# Side-chain swaps in a nanobody against a HIT family protein

The starting design was a 123-residue nanobody (VHH), modelled with its three CDR loops and part of its framework against a HIT family protein from candidate phyla bacteria.

Target sequence: MASIFSRIIAGEIPSYKIYEDELVYAFLDIHPLTPGHTLLIPKIEEPYFANLPQNYASALMLTAQKLAQALDRATGCKRTQLMIAGRDVPHTHLHLIPSNSMHDLRKEETLNLTPEEMKEIQSQILSFL

Starting nanobody: QVQLVETGGGLVQAGGSLRLSCVASGGTSSIINMGWFRQAPGKERDFVAGIRWNDDNAYYQDSVKGRFTISRDNAKNTVYLQMNSLKPEDTAVYYCKASLRTGRKGVILKSVWGRGTLVTVSS

Structure prediction before any mutation:
Amino acid sequence: MASIFSRIIAGEIPSYKIYEDELVYAFLDIHPLTPGHTLLIPKIEEPYFANLPQNYASALMLTAQKLAQALDRATGCKRTQLMIAGRDVPHTHLHLIPSNSMHDLRKEETLNLTPEEMKEIQSQILSFL
Amino acid sequence: QVQLVETGGGLVQAGGSLRLSCVASGGTSSIINMGWFRQAPGKERDFVAGIRWNDDNAYYQDSVKGRFTISRDNAKNTVYLQMNSLKPEDTAVYYCKASLRTGRKGVILKSVWGRGTLVTVSS
């Protein structure tokens, strides 16, 4: 069965798209830890980062660098932090979390943003890409 | 709320210089960065340069790096764009933008735009 992320890539599930190319797709997390919390995923259903083909792993990191700059600018955070942890979806996903402290990575509570707020965040990020 | 007024646009020959100013007024305590975008005829609005309000971290689109300099004077709530070595391709309406972080616990992002100032670079 295709992962929820593969369905997002295919356009079957709507997303707040930030970036897409031949190898990777990026979109806003709808349960964000901070404003602009972004997920960056490869266009291959590989659950474990260490098993990715090298071209996908390279594309993820180069794209993450570009996205982190845009996220810093859009949110005003001190820096965007990166994390690959997820076992909840069997599809590699890199979290880009705009942060002012390490506490932002450890929050138990996610934000509840309206669709209008999410669209504004999306628009601000896109303006820096 | 926050209002932005741009000044300094005009006609200049290629190779020349202009300095744009943007004064912010109203509830400016919410500003997290300010910057400049430009829109050439028939094109979408493009990012040019920005500056973080707290720490003077400036950032630039590649096409203007080394030619344009952004700076700010927080006492006057003003951002400046010094444009040197101007090219005909720089011809556009230049818009000042302020990014705001508002709402409970600062979770709401909002943009405020100025009305724009025309820069024309003749060859």

Numbering runs sequentially along each chain, not by an antibody scheme. All structures and binding effects came from evaluating computer-modelled interfaces, and none was measured.

The nanobody's I32 in CDR1 rested on target T75 and G76, while N33 and CDR2's R52 hydrogen-bonded to the backbone of target R73 and C77, respectively. Y59, also in CDR2, lay against target R73 and F128, and framework residues F37 and F47 met target S127 and F128.

In CDR3, R101 touched target P35 and bonded to the backbone of T75. V107 sat on target L111 and L113, and L109 on target T75 and I121. The K110 backbone hydrogen-bonded to target Q124, and S111 to target E120 and Q124.

Each trial altered the parent sequence, meaning the best design up to that point.

## Trial 1: L109H

With L109H, computed binding went down sharply. The CDR3 leucine had lain against target T75 and I121, and the histidine variant could not be placed reliably. A flat, polar ring was probably a poor substitute for an aliphatic chain on this largely nonpolar patch.

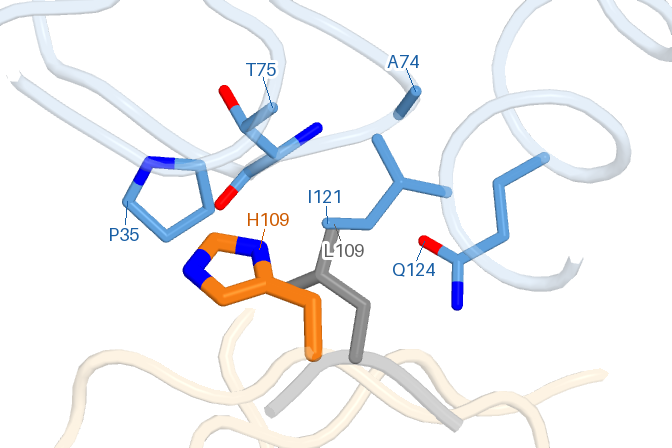
L109H near target T75, I121 and Q124, with the old side chain gray, the new one orange and target residues blue. Dashes in these pictures mark polar contacts in a single prediction; only those that persist from model to model count as bonds in the text.

## Trial 2: R52H

R52H sent computed binding far down. The CDR2 arginine had hydrogen-bonded to the backbone of target C77, whereas histidine left the docking uncertain. It may have been too short to reach that loop.

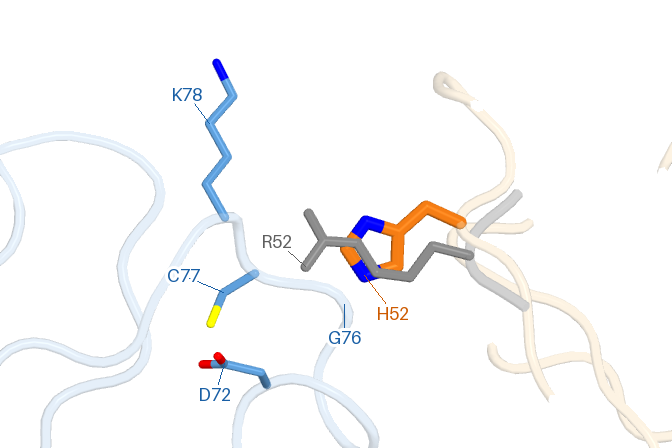
R52H beside target G76, C77 and K78.

## Trial 3: Y59E + V107I

Computed binding went down steeply for Y59E + V107I. Y59 in CDR2 had covered target R73 and F128, and V107 in CDR3 had touched target L111 and L113. No dependable complex emerged. Losing the aromatic ring or crowding the leucines could each have been responsible.

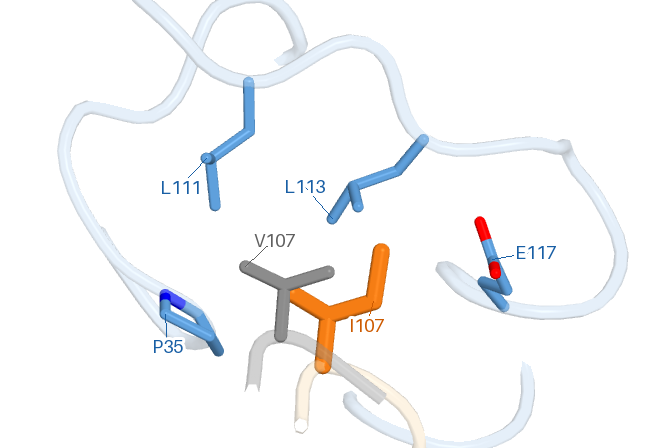
V107I beside target P35, L111 and L113.

## Trial 4: R101E + L109G

The CDR3 pair R101E + L109G took computed binding a long way down. R101 had engaged target P35 and T75, and L109 target T75 and I121, but the variant had no well-defined position. A charge was reversed and a hydrophobic side chain removed together, so their effects could not be separated.

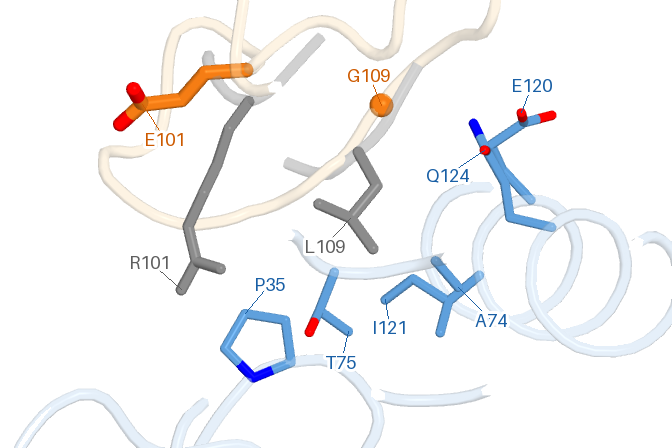
R101E + L109G among target P35, T75, I121 and Q124.

## Trial 5: L109N

Under L109N, computed binding went down heavily. The leucine's contacts with target T75 and I121 gave way to an unresolved interface. Asparagine is close to leucine in size, suggesting that this CDR3 site needed nonpolar character as well as bulk.

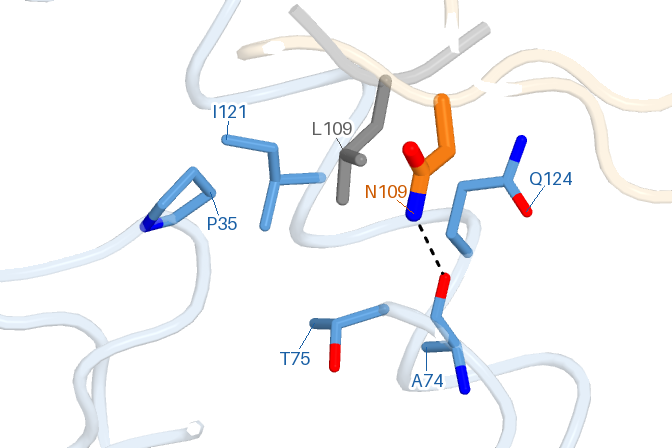
L109N near target T75, I121 and Q124.

## Trial 6: S111D

S111D brought computed binding far down. The CDR3 serine had hydrogen-bonded to target E120 and Q124, and no trustworthy arrangement was found with aspartate. The swap replaced a small hydroxyl donor with a larger acid, which E120 would likely repel.

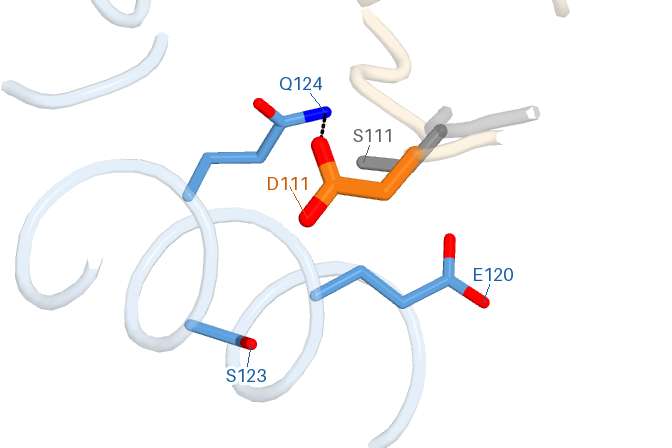
S111D next to target E120 and Q124.

## Trial 7: N33E

After N33E, computed binding went down by a wide margin. The CDR1 asparagine had bonded to the backbone of target R73, while the glutamate variant's placement was unclear. An amide can donate a hydrogen bond to a backbone carbonyl and a carboxylate cannot, which may explain the loss. The parent sequence was still the starting design.

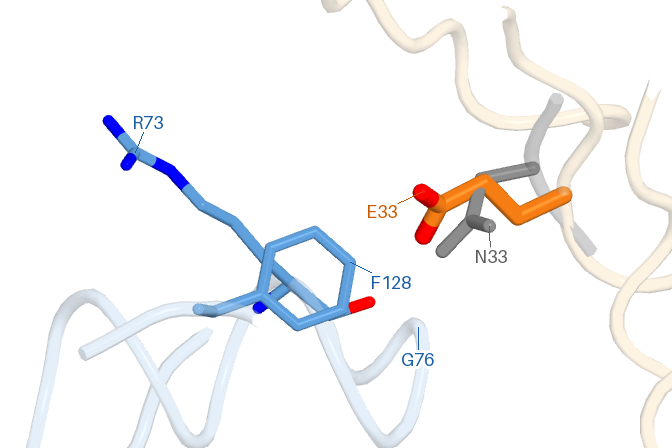
N33E near target R73, G76 and F128.

## Trial 8: R101Y

With R101Y, computed binding went up sharply. Like the arginine, the CDR3 tyrosine touched target P35 and hydrogen-bonded to the backbone of T75, but it also lay against T75. Its broad ring plausibly suited the proline and threonine surfaces better than a flexible, charged chain.

Elsewhere in CDR3, S99 gained a hydrogen bond to target Q124 and L109 came to rest on that residue. V107 lost target L113, and S111 lost its bond to Q124. The R101Y design became the parent sequence.

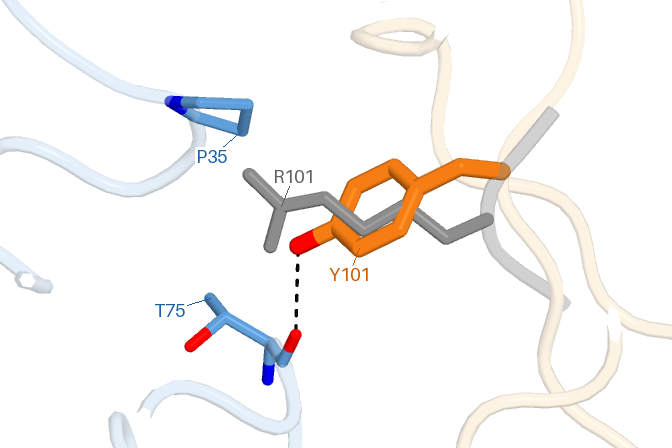
R101Y beside target P35 and T75.

## Trial 9: V107D

V107D drove computed binding steeply down. The CDR3 valine had been touching target L111, and the aspartate variant found no convincing fit. A charge against a leucine would be costly to shield from water.

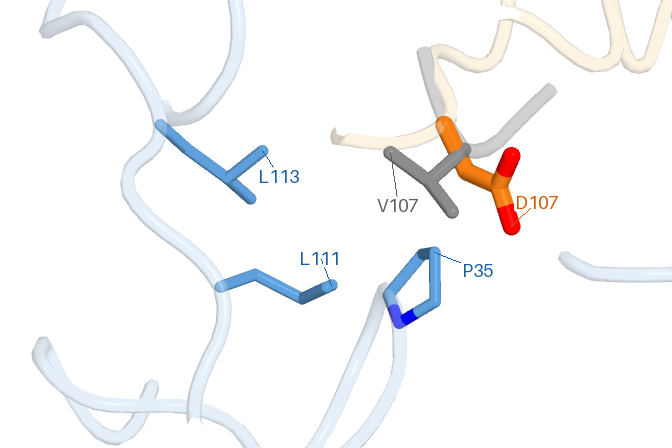
V107D near target P35, L111 and L113.

## Trial 10: N33D + S111N

For N33D + S111N, computed binding went far down. N33 in CDR1 had bonded to the backbone of target R73, and S111 in CDR3 held target E120 through both side chain and backbone. The new complex was too uncertain to interpret. Both positions had already fared badly with other single swaps, so either could have contributed.

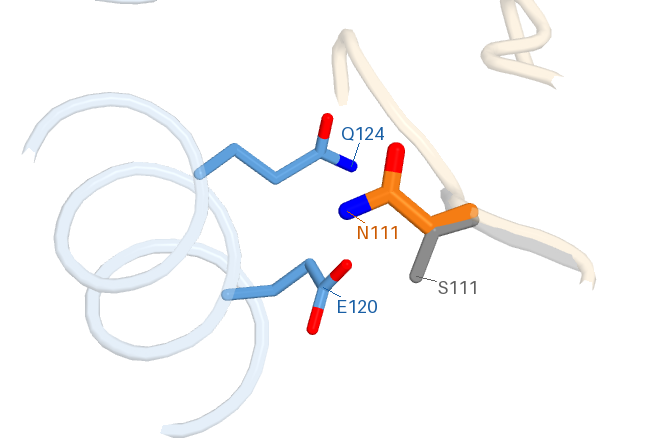
S111N laid onto the earlier design's pose, near target E120 and Q124.

## Trial 11: I32V + L109Y

Computed binding went down markedly with I32V + L109Y. I32 in CDR1 had touched target T75, and L109 in CDR3 now lay on target I121 and Q124. The variant could not be docked with any certainty. Tyrosine may have been too bulky for the leucine's place, although the valine's share was unknown.

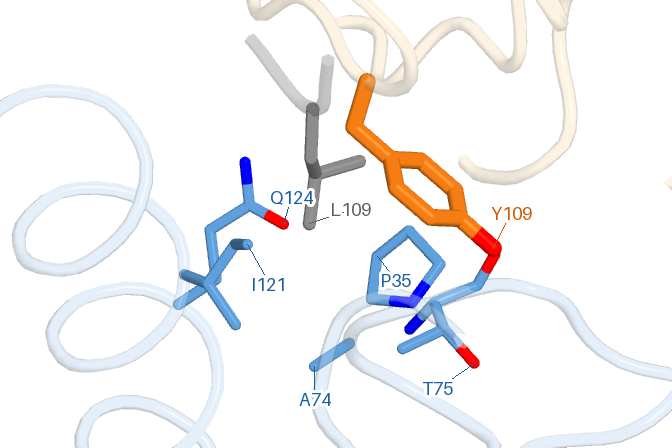
L109Y among target T75, I121 and Q124.

## Trial 12: R52D

R52D pulled computed binding far down. The arginine's bond to the backbone of target C77 disappeared, and aspartate made no lasting contact. Nanobody S111 regained its bond to target Q124, evidently without compensating. As with histidine, the result suggested that this CDR2 position needed a long hydrogen-bond donor.

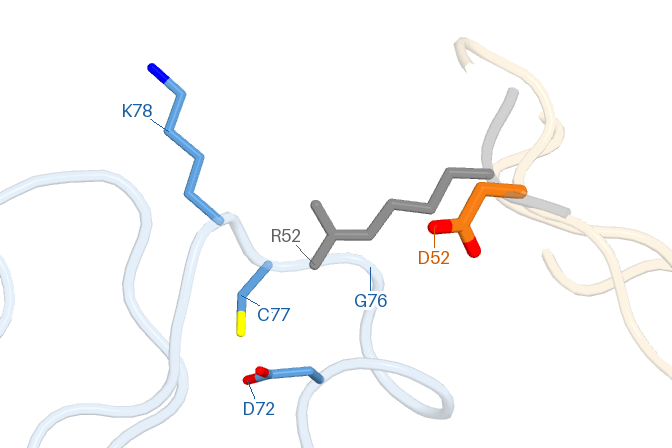
R52D near target G76, C77 and K78.

## Trial 13: I108R

With I108R, computed binding went down. The CDR3 isoleucine had rested against target E117, and arginine kept that contact while adding a salt bridge. The contacts therefore did not explain the decline, though an exposed ion pair often gains little over its partners' interactions with water.

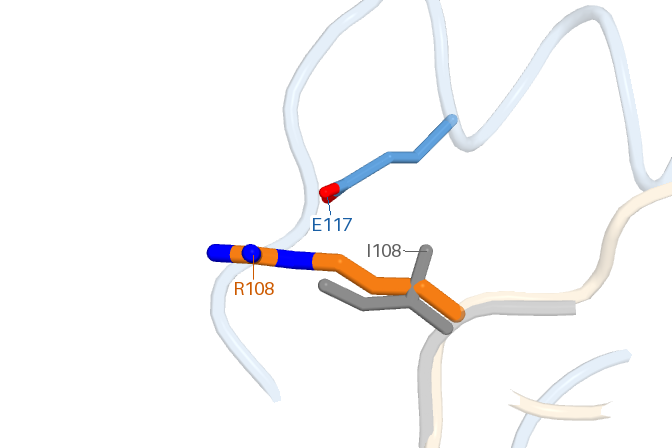
I108R beside target E117.

## Trial 14: Y59R + L109T

Y59R + L109T sent computed binding sharply down. Y59 in CDR2 had lain on target R73 and F128, and L109 in CDR3 on target I121 and Q124. No reliable binding mode remained. Arginine might have repelled R73 and threonine offered less nonpolar surface, but neither swap was tested alone.

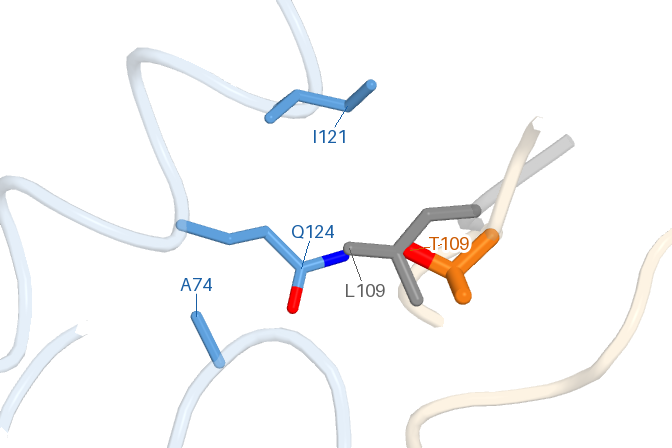
L109T laid onto the earlier design's pose, near target A74, I121 and Q124.

## Trial 15: Y101H

Computed binding went a long way down on Y101H. The CDR3 tyrosine had covered target P35 and T75 and bonded to the T75 backbone, while histidine left the interface ill-defined. A ring alone seemed insufficient: arginine and tyrosine, which both made that bond, carry their donors farther out.

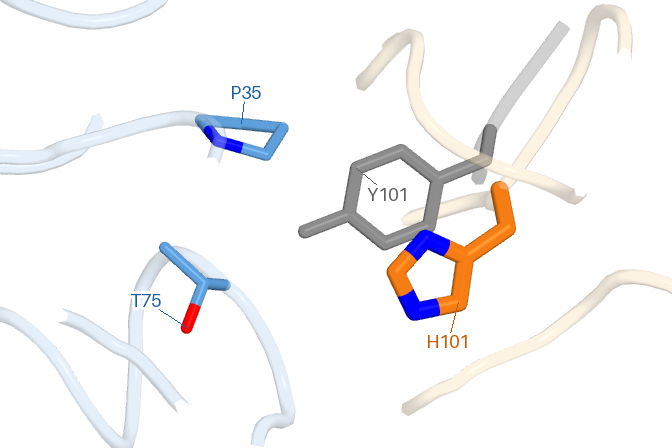
Y101H beside target P35 and T75.

## Trial 16: I32V + R52L

With I32V + R52L, computed binding went down heavily. In CDR1, the isoleucine's contact with target T75 faded to a light brush of valine against T75 and G76. In CDR2, leucine only grazed target G76 and could not replace the arginine's bond to C77. Nanobody S111 gained a bond to target Q124 as K97 lost one. The other swaps at 52 made leucine the likelier cause, without proving it.

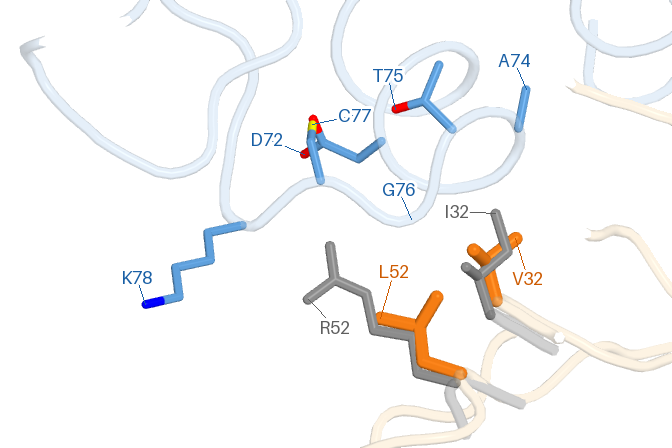
I32V + R52L along target T75, G76, C77 and K78.

## Trial 17: I32S + N54S

I32S + N54S moved computed binding up. Where the CDR1 isoleucine had rested on target T75, serine only skimmed T75 and G76. Position 54 in CDR2 had no persistent target contact before or after.

The new contacts came from the unchanged R52, which settled against target G76 and K78 and added a hydrogen bond to the K78 backbone. Smaller neighbours may have given it room, but neither swap could be credited alone. This design became the parent sequence.

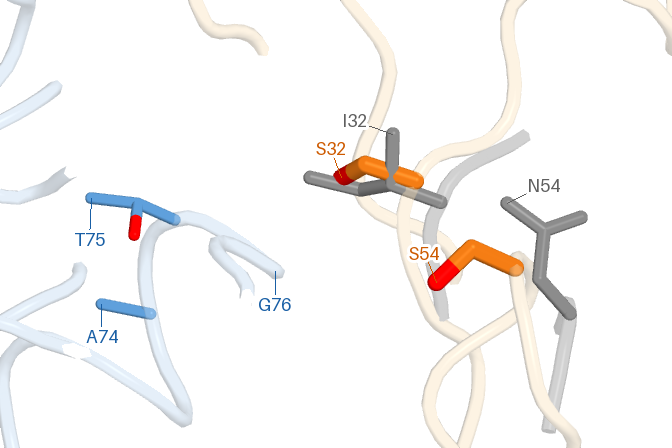
I32S + N54S with target A74, T75 and G76.

## The best design

The best design overall carried I32S + N54S + R101Y. Its computed binding was far above that of the start, and its interface was predicted with confidence.

Final nanobody: QVQLVETGGGLVQAGGSLRLSCVASGGTSSISNMGWFRQAPGKERDFVAGIRWSDDNAYYQDSVKGRFTISRDNAKNTVYLQMNSLKPEDTAVYYCKASLYTGRKGVILKSVWGRGTLVTVSS

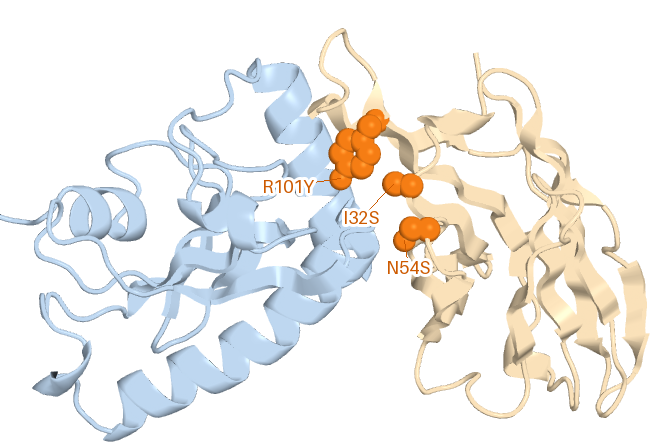
The whole final complex, with the target pale blue, the nanobody pale orange and the side chains that differ from the start as orange spheres.

## What the predictions favor against this target

Around the target's T75–K78 stretch, the predictions favored long side chains able to hydrogen-bond to backbone. Nanobody Y101 did so at T75 while covering P35 and T75, and R52 did so at C77 and K78. Histidine served in neither place. Serines at 32 and 54 were favored as a pair.

Along the target helix bearing E120 and Q124, the preferred arrangement was a small hydroxyl at nanobody position 111, polar partners for Q124 at K97 and S99, and leucine at 109. Every design that replaced this leucine lost heavily in computed binding. Aliphatic V107 and I108 suited target L111 and E117, respectively.

Aromatic F37, F47 and Y59 covered target S127, F128 and R73, although the phenylalanines were never varied and Y59 was changed only in pairs. Asparagine remained the preferred residue at 33, even though its bond to R73 was not among the final contacts.

The predictions argued against acids at nanobody positions 33, 52, 107 and 111, polar substitutes at 109, and shorter side chains at 52. They also cautioned against judging a swap by charge pairing alone, since the salt bridge to target E117 came with weaker computed binding.